How does a binder grip a surface where small, nonpolar side chains and exposed backbone lie beside acidic groups? It must cover the nonpolar parts closely without stranding a charge or a hydrogen-bonding group. Here the target is a PepSY domain-containing protein from Halovivax, and the binder is a nanobody. All structures and binding effects described are computed, and none is measured.

Target sequence: MTTTKSRVPTQGVPSVDAATRHAADALESAGYEAIDVSLPHRTRSTWIVPATTAAGRVRVHIDPRSGATRIVDLDE

Starting nanobody: QVQLQESGGGLVQPGGSLRLSCAASGRIDSNSAMSWFRQAPGKEREFVATAKWSSGSTFYADSVQGRFTVSRDNAKNTVYLQMNSLKPEDTAVYYCAIWEIRDINNPKTYWGQGTQVTVSS

A model of the two together, with the target as the first chain:
Amino acid sequence: MTTTKSRVPTQGVPSVDAATRHAADALESAGYEAIDVSLPHRTRSTWIVPATTAAGRVRVHIDPRSGATRIVDLDE
Amino acid sequence: QVQLQESGGGLVQPGGSLRLSCAASGRIDSNSAMSWFRQAPGKEREFVATAKWSSGSTFYADSVQGRFTVSRDNAKNTVYLQMNSLKPEDTAVYYCAIWEIRDINNPKTYWGQGTQVTVSS
């Protein structure tokens, strides 16, 4: 006896661990080094992931549904 | 284009100190960072320390925290790495690098040629 739901589960970045890995990957792909990711924070619409790098402090914003990312310079 | 010249390396006994310099020629954007990396023979390059040009923020690898200090001399366009309480494990070629961040999604890096530090009895 199985109840079928038509709703597709949320894709992208569903957890703190996923947000951590996603942010590290995004920074590495952009060319950053010495990446040290801090604890992700979730708002209603966004993962906010602070990090330090050899190039300075940054923050990665991640859309939890799509995985789309934006990097913000915190040392400006 | 930025060119970097490291200096100050040499041979020192355990417990000793050295001061590395990295002089930059050319213009350095205010949103740049200068960092030190090192590479020992047969090992991958590892991060040592960084100083952010505009904010003055500094960050250190755990292995050097409390022993190494990065600083700047704005008039000389130079960054220093003061290395105290040196250990044989600190033996490496030390490189300075400048991170130029005109595009936050594509930072550009310029590397010096390196200076040898040897810590040996």
């Amino acid at each position: 006896m199985t109840t079928t739901k038509s709703r597709v589960p949320t894709q992208g970045v569903p957890s703190v661990d996923a947000a951590t890995r996603h942010a590290a990957d995004a920074l590495e792909s952009a060319g950053y080094e010495a990446i040290d990711v801090s604890l992700p924070h979730r708002t209603r619409s966004t993962w906010i992931v602070p990090a330090t790098t050899a190039a300075g402090r940054v923050r990665v914003h991640i859309d939890p549904r799509s995985g789309a990312t934006r990097i913000v310079d915190l040392d400006e | 284009q930025v060119q970097l010249q490291e200096s100050g390396g040499g041979l020192v006994q355990p417990g000793g100190s050295l001061r590395l310099s990295c002089a930059a020629s050319g213009r350095i954007d205010s949103n740049s960072a200068m960092s030190w990396f090192r590479q020992a023979p047969g090992k991958e390059r590892e991060f040592v320390a960084t100083a952010k040009w505009s904010s003055g923020s500094t960050f250190y690898a755990d292995s050097v925290q409390g022993r190494f200090t990065v600083s700047r001399d704005n008039a000389k366009n130079t960054v220093y790495l003061q290395m105290n309480s040196l250990k044989p494990e600190d033996t490496a070629v030390y490189y300075c690098a400048i991170w130029e961040i005109r595009d936050i999604n594509n930072p550009k890096t310029y590397w010096g040629q390196g200076t040898q530090v040897t810590v040996s009895s």

Numbering is sequential along each chain and follows no antibody scheme. Every change is in the binder, and each mutant is compared with the working design, the best so far. At the start, the binder's framework and its three loops, CDR1 to CDR3, meet the target around Y32 to A34, T52 to R57, and I71 to D75.

Does I to L at position 104, in CDR3, raise, lower or preserve binding?

Result: It is predicted to preserve it, and the working design stays. Leucine keeps the backbone hydrogen bond to the target's Y32, still rests against I71 and D73, and adds V72. Binder N105 gains contact with target I71, while binder N31 loses its hydrogen bond to target D73. The two isomers seem to fit about equally well.

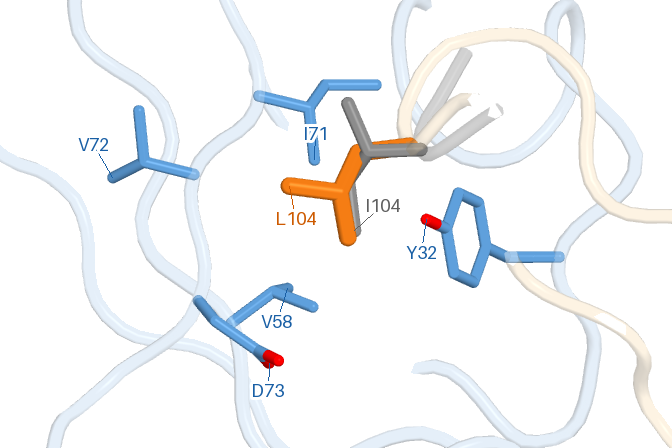
I to L at position 104 beside target Y32, I71, V72 and D73, with the old side chain gray, the new one orange and the target's residues blue. Throughout, dashed lines are the polar contacts of just the one model drawn; a bond that most other predictions lack is treated as absent in the text.

Which label suits K to R at position 52, in CDR2, with W to F at position 99, in CDR3: beneficial, detrimental or neutral?

Result: Detrimental, by prediction. Arginine keeps the salt bridge to the target's D73 and adds one to D75, but leaves G56. Phenylalanine still covers the target's E33, A54 and A55 but, being smaller than tryptophan, misses Y32. That loss may outweigh the extra charge pair, though the two changes cannot be separated.

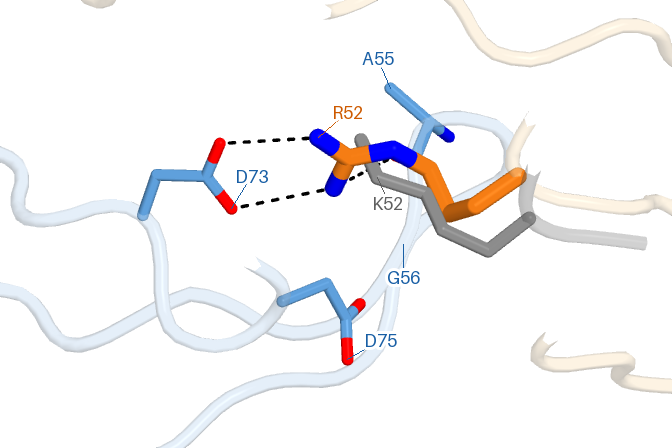
K to R at position 52, with target A55, G56, D73 and D75.

What is the net effect of F to G at position 59, in CDR2, with I to F at position 101, in CDR3?

Result: A large predicted loss in binding. F59 lies against the target's T52, G56 and R57, and glycine, with no side chain, gives up that contact. F101 reaches the target's Y32 as well as A55, but binder K52 loses its hydrogen bond to the A55 backbone. Uncovering the patch under position 59 is a plausible cost.

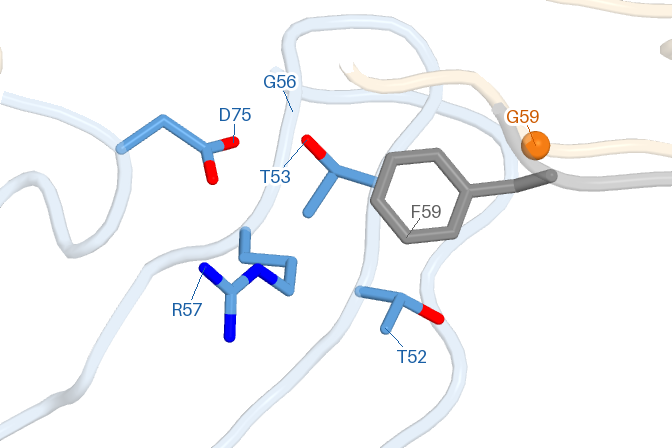
F to G at position 59, with target T52, G56 and R57.

Suppose S to K at position 55, in CDR2, comes with P to W at position 107, in CDR3. Is that an upgrade?

Result: No, a large predicted downgrade. Originally S55 only grazes the target's D75, and P107 sits against its Y32. The mutant cannot be placed reliably on the target, so no new contacts explain the loss. Exchanging a compact, rigid proline for tryptophan could disturb the loop.

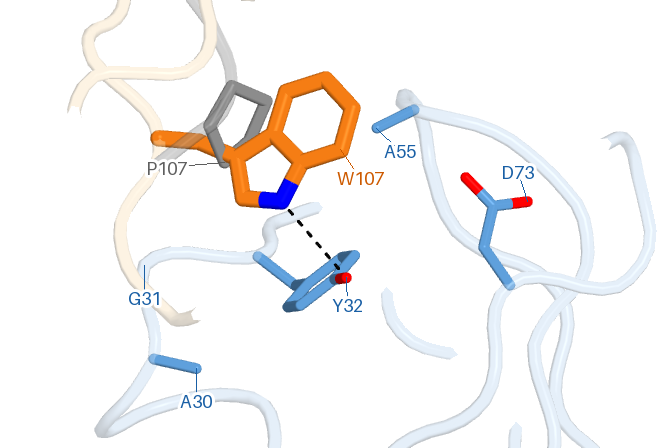
P to W at position 107, with target A30, G31 and Y32.

Do W to L at position 99 and N to I at position 105, both in CDR3, make a better or a worse binder?

Result: A far worse one, as modelled, with no trustworthy bound structure. W99 spans the target's Y32, E33, A54 and A55, whereas N105 only brushes A30 and I71. Losing the broad ring is the likelier cause, though that is an inference.

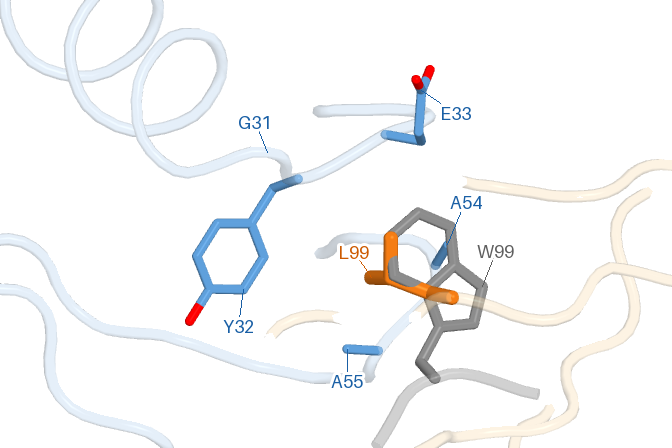
W to L at position 99, with target Y32, E33, A54 and A55.

Is F to M at position 59, with I to Y at position 101, likely to harm binding?

Result: Yes, severe harm is predicted. A flexible chain replaces the ring over the target's T52, G56 and R57, and a bulky phenol replaces the isoleucine by its A55. The mutant's position on the target is too uncertain to show which matters.

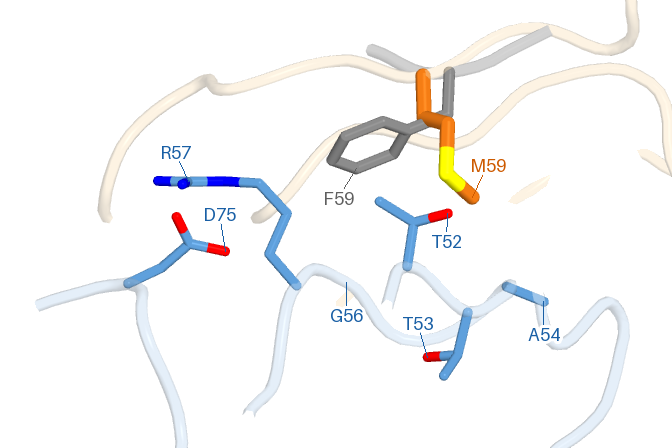
F to M at position 59, with target T52, G56 and R57.

Does I to F at both position 101 and position 104 raise, lower or preserve binding?

Result: It lowers predicted binding. F101 adds the target's Y32, and F104 keeps the isoleucine's contacts with Y32, I71 and D73. Hydrogen bonds elsewhere trade places: binder S35 and N105 gain them, while N31 and K52 lose them. The contacts give no clear reason, but every mutant so far with an aromatic ring at 101 fares worse.

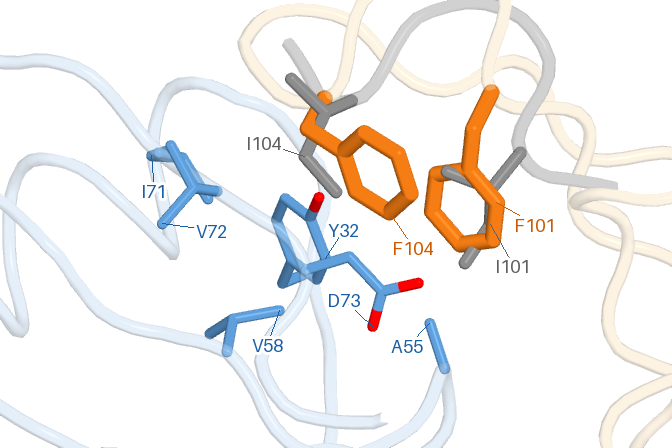
I to F at positions 101 and 104, with target Y32, A55, I71 and D73.

Is S to R at position 57, in CDR2, with W to F at position 99, beneficial, detrimental or neutral?

Result: Detrimental in the model. The binder's serine lightly touches the target's R57 and D75, and its replacement brings a positive charge close to that target arginine. F99 again misses the target's Y32. Repulsion and lost ring contact may both contribute.

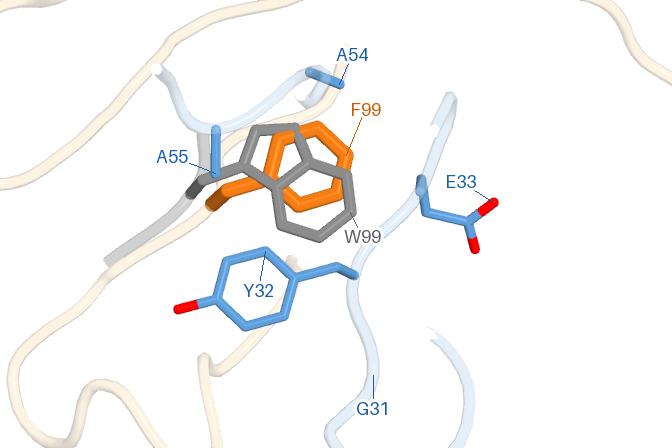
W to F at position 99, with target Y32, E33, A54 and A55.

What is the net effect of F to L at position 59 with T to K at position 109, in CDR3?

Result: A predicted net gain, and this becomes the working design. Leucine covers the same target residues, T52, G56 and R57. Where threonine has no lasting contact, K109 forms a salt bridge with the target's E33. Binder S57 and T58 gain hydrogen bonds to target D75 and R57 respectively, although binder N31 and K52 each lose one. The new charge pair and a closer-fitting CDR2 could both help.

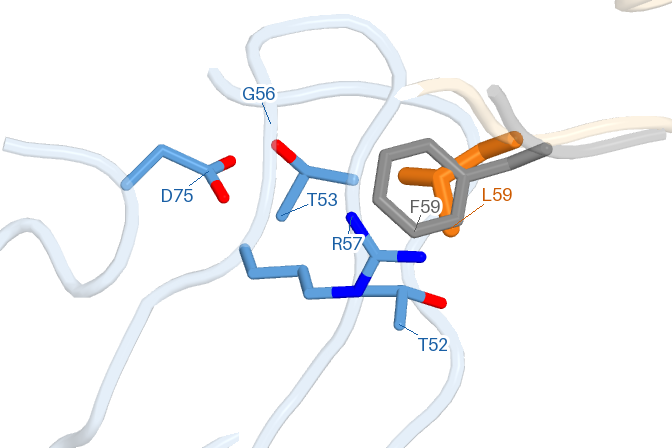
F to L at position 59, with target T52, G56 and R57.

Suppose L to F at position 59 is combined with W to F at position 99. Is that an upgrade?

Result: No, a predicted downgrade. F59 touches the same target residues as leucine, but the hydrogen bonds from binder S57 and T58 vanish, suggesting that leucine accommodates them better. F99 loses the target's Y32. New bonds from binder S35, K52 and K109 to the target's backbone apparently do not compensate.

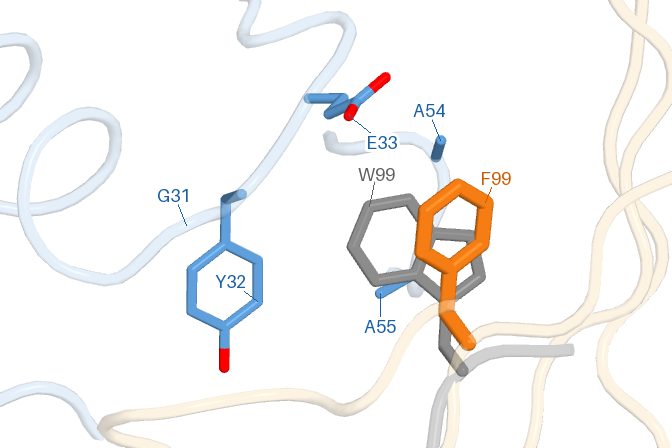
W to F at position 99, with target Y32, E33, A54 and A55.

Do S to T at position 54, in CDR2, and P to W at position 107 make a better or a worse binder?

Result: A much worse one, by computation. Neither residue at 54 holds a contact. W107 keeps the target's Y32, adds G31 and hydrogen bonds to the A30 backbone, so contacts do not explain the loss. Both mutants with this tryptophan fall sharply, hinting that proline's shape or rigidity matters.

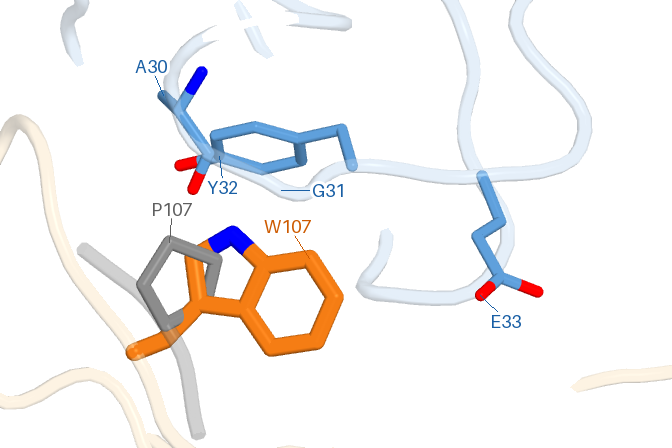
P to W at position 107, with target A30, G31 and Y32.

Is I to L at position 101 likely to harm binding?

Result: No, it is predicted to help, and it joins the working design. In this background isoleucine only skims the target's Y32 and A55, while leucine settles against both. Binder R45 also pairs with target E33, and binder P107 reaches target A30. Moving the branch one carbon outward probably improves the fit without a ring's bulk.

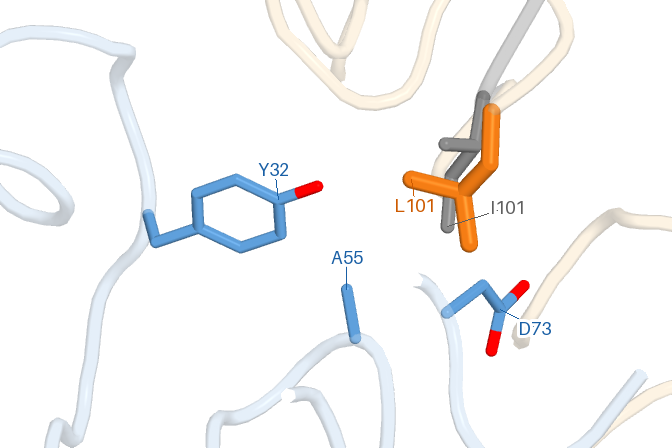
I to L at position 101, with target Y32, A55 and D73.

Does S to E at position 55, with W to F at position 99, raise, lower or preserve binding?

Result: Predicted binding falls. Glutamate finds no steady partner where serine grazes the target's D75, itself an acid. F99 gives up the target's Y32 and the tryptophan's hydrogen bond to the A54 backbone, although binder S35 now bonds there. Every mutant with F99 loses both Y32 contact and predicted binding, though each carries another change.

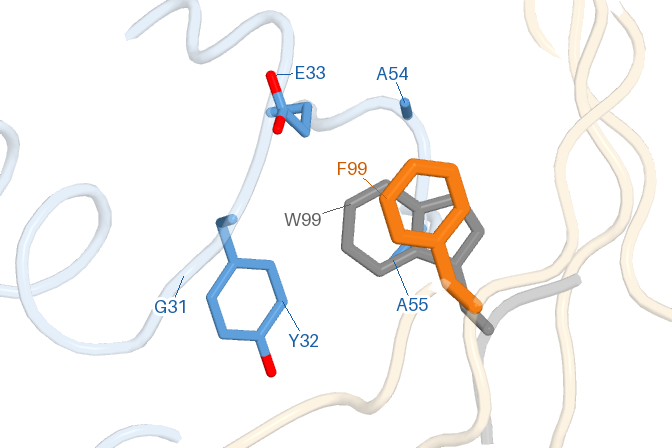
W to F at position 99, with target Y32, E33, A54 and A55.

Which label fits S to V at position 55 with L to V at position 101: beneficial, detrimental or neutral?

Result: Detrimental is the prediction. V55 contacts the target's E76, and binder N31 regains its bond to target D73. V101, however, scarcely reaches the target's Y32 and A55. Like isoleucine, valine branches next to the backbone, and it is shorter too, so it may underfill the space.

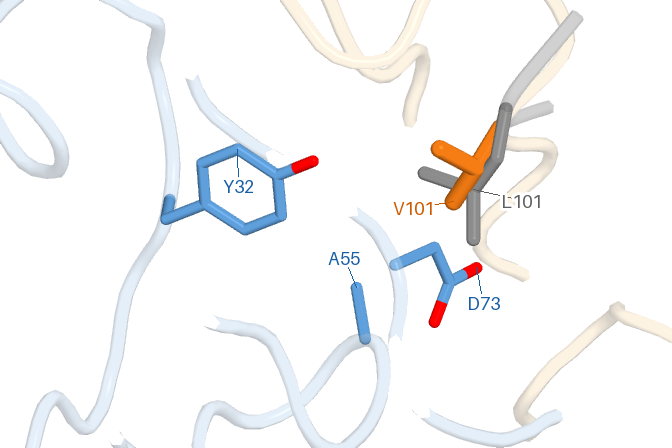
L to V at position 101, with target Y32, A55 and D73.

What is the net effect of I to L at position 104 with N to H at position 105?

Result: A computed net gain, and both enter the working design. L104 keeps its backbone bond to the target's Y32 and exchanges packing on that residue for V72. H105 retains asparagine's hydrogen bond to the target's I71 backbone and lays its ring against R70 and I71. Since L104 alone is neutral in the starting design, histidine may supply the gain, though the backgrounds differ.

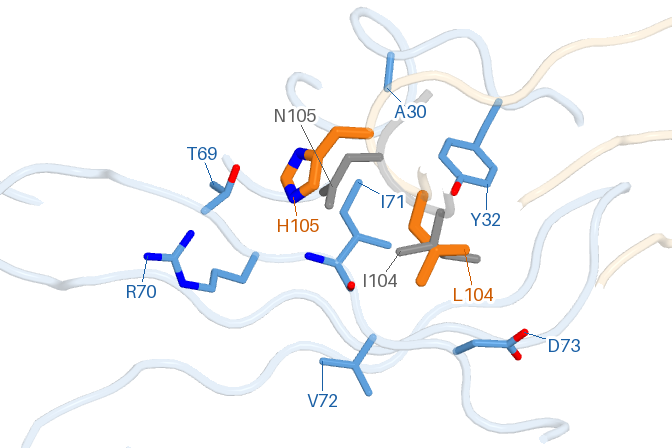
I to L at position 104 and N to H at position 105, with target Y32, R70, I71, V72 and D73.

Suppose L to D at position 101 is introduced. Is that an upgrade?

Result: No, a steep predicted downgrade. Nonpolar contact with the target's A55 gives way to a negative charge near its D73, and binder P107 loses target A30. Repulsion and the cost of stripping water from a carboxylate are likely causes.

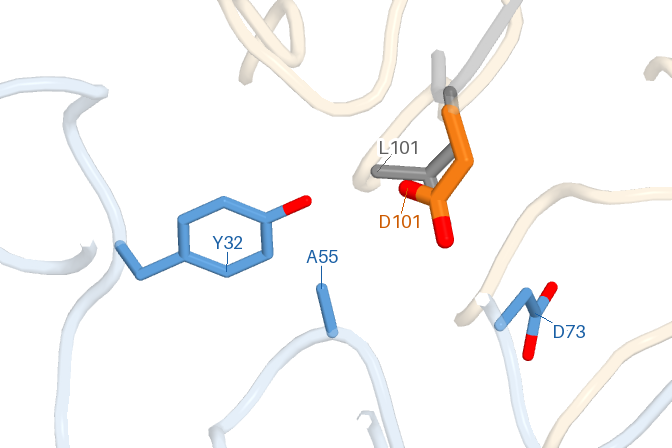
L to D at position 101, with target Y32, A55 and D73.

The best design overall carries F to L at position 59, I to L at positions 101 and 104, N to H at position 105, and T to K at position 109. It is predicted to bind far better than the start, with a confidently modelled interface.

Final nanobody: QVQLQESGGGLVQPGGSLRLSCAASGRIDSNSAMSWFRQAPGKEREFVATAKWSSGSTLYADSVQGRFTVSRDNAKNTVYLQMNSLKPEDTAVYYCAIWELRDLHNPKKYWGQGTQVTVSS

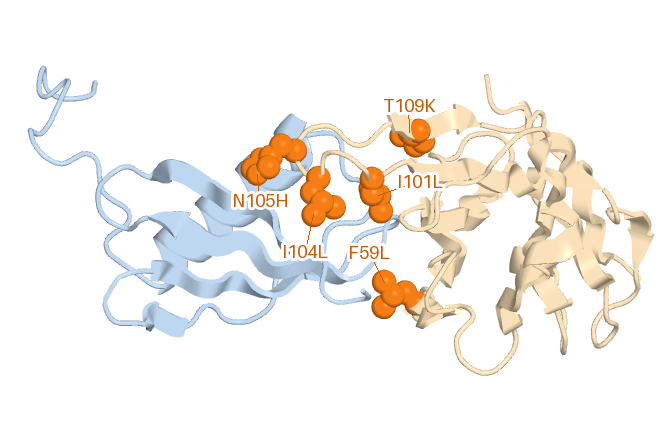
The whole final complex, with the target pale blue, the binder pale orange and side chains that differ from the start as orange spheres.

What does this target want from a binder? The predictions favor close nonpolar cover of its A54 and A55, supplied by binder A33, F37, F47, T50, W99 and L101. They favor a broad tryptophan at 99 and a compact proline at 107, both reaching the target's Y32. Leucine suits position 59, over the target's T52, G56 and R57. Along the target's R70 to D73 strand, leucine or isoleucine serves at 104, and a hydrogen-bonding ring appears useful at 105. Around this core, binder K52 and K109 pair with target D73 and E33, while small, polar S55 and S57 bond to target D75.

The predictions argue most directly against an acid at 101. From paired changes, they also discourage rings or valine at 101, smaller side chains at 99, glycine or methionine at 59, tryptophan at 107, and a positive charge at 57 facing the target's arginine.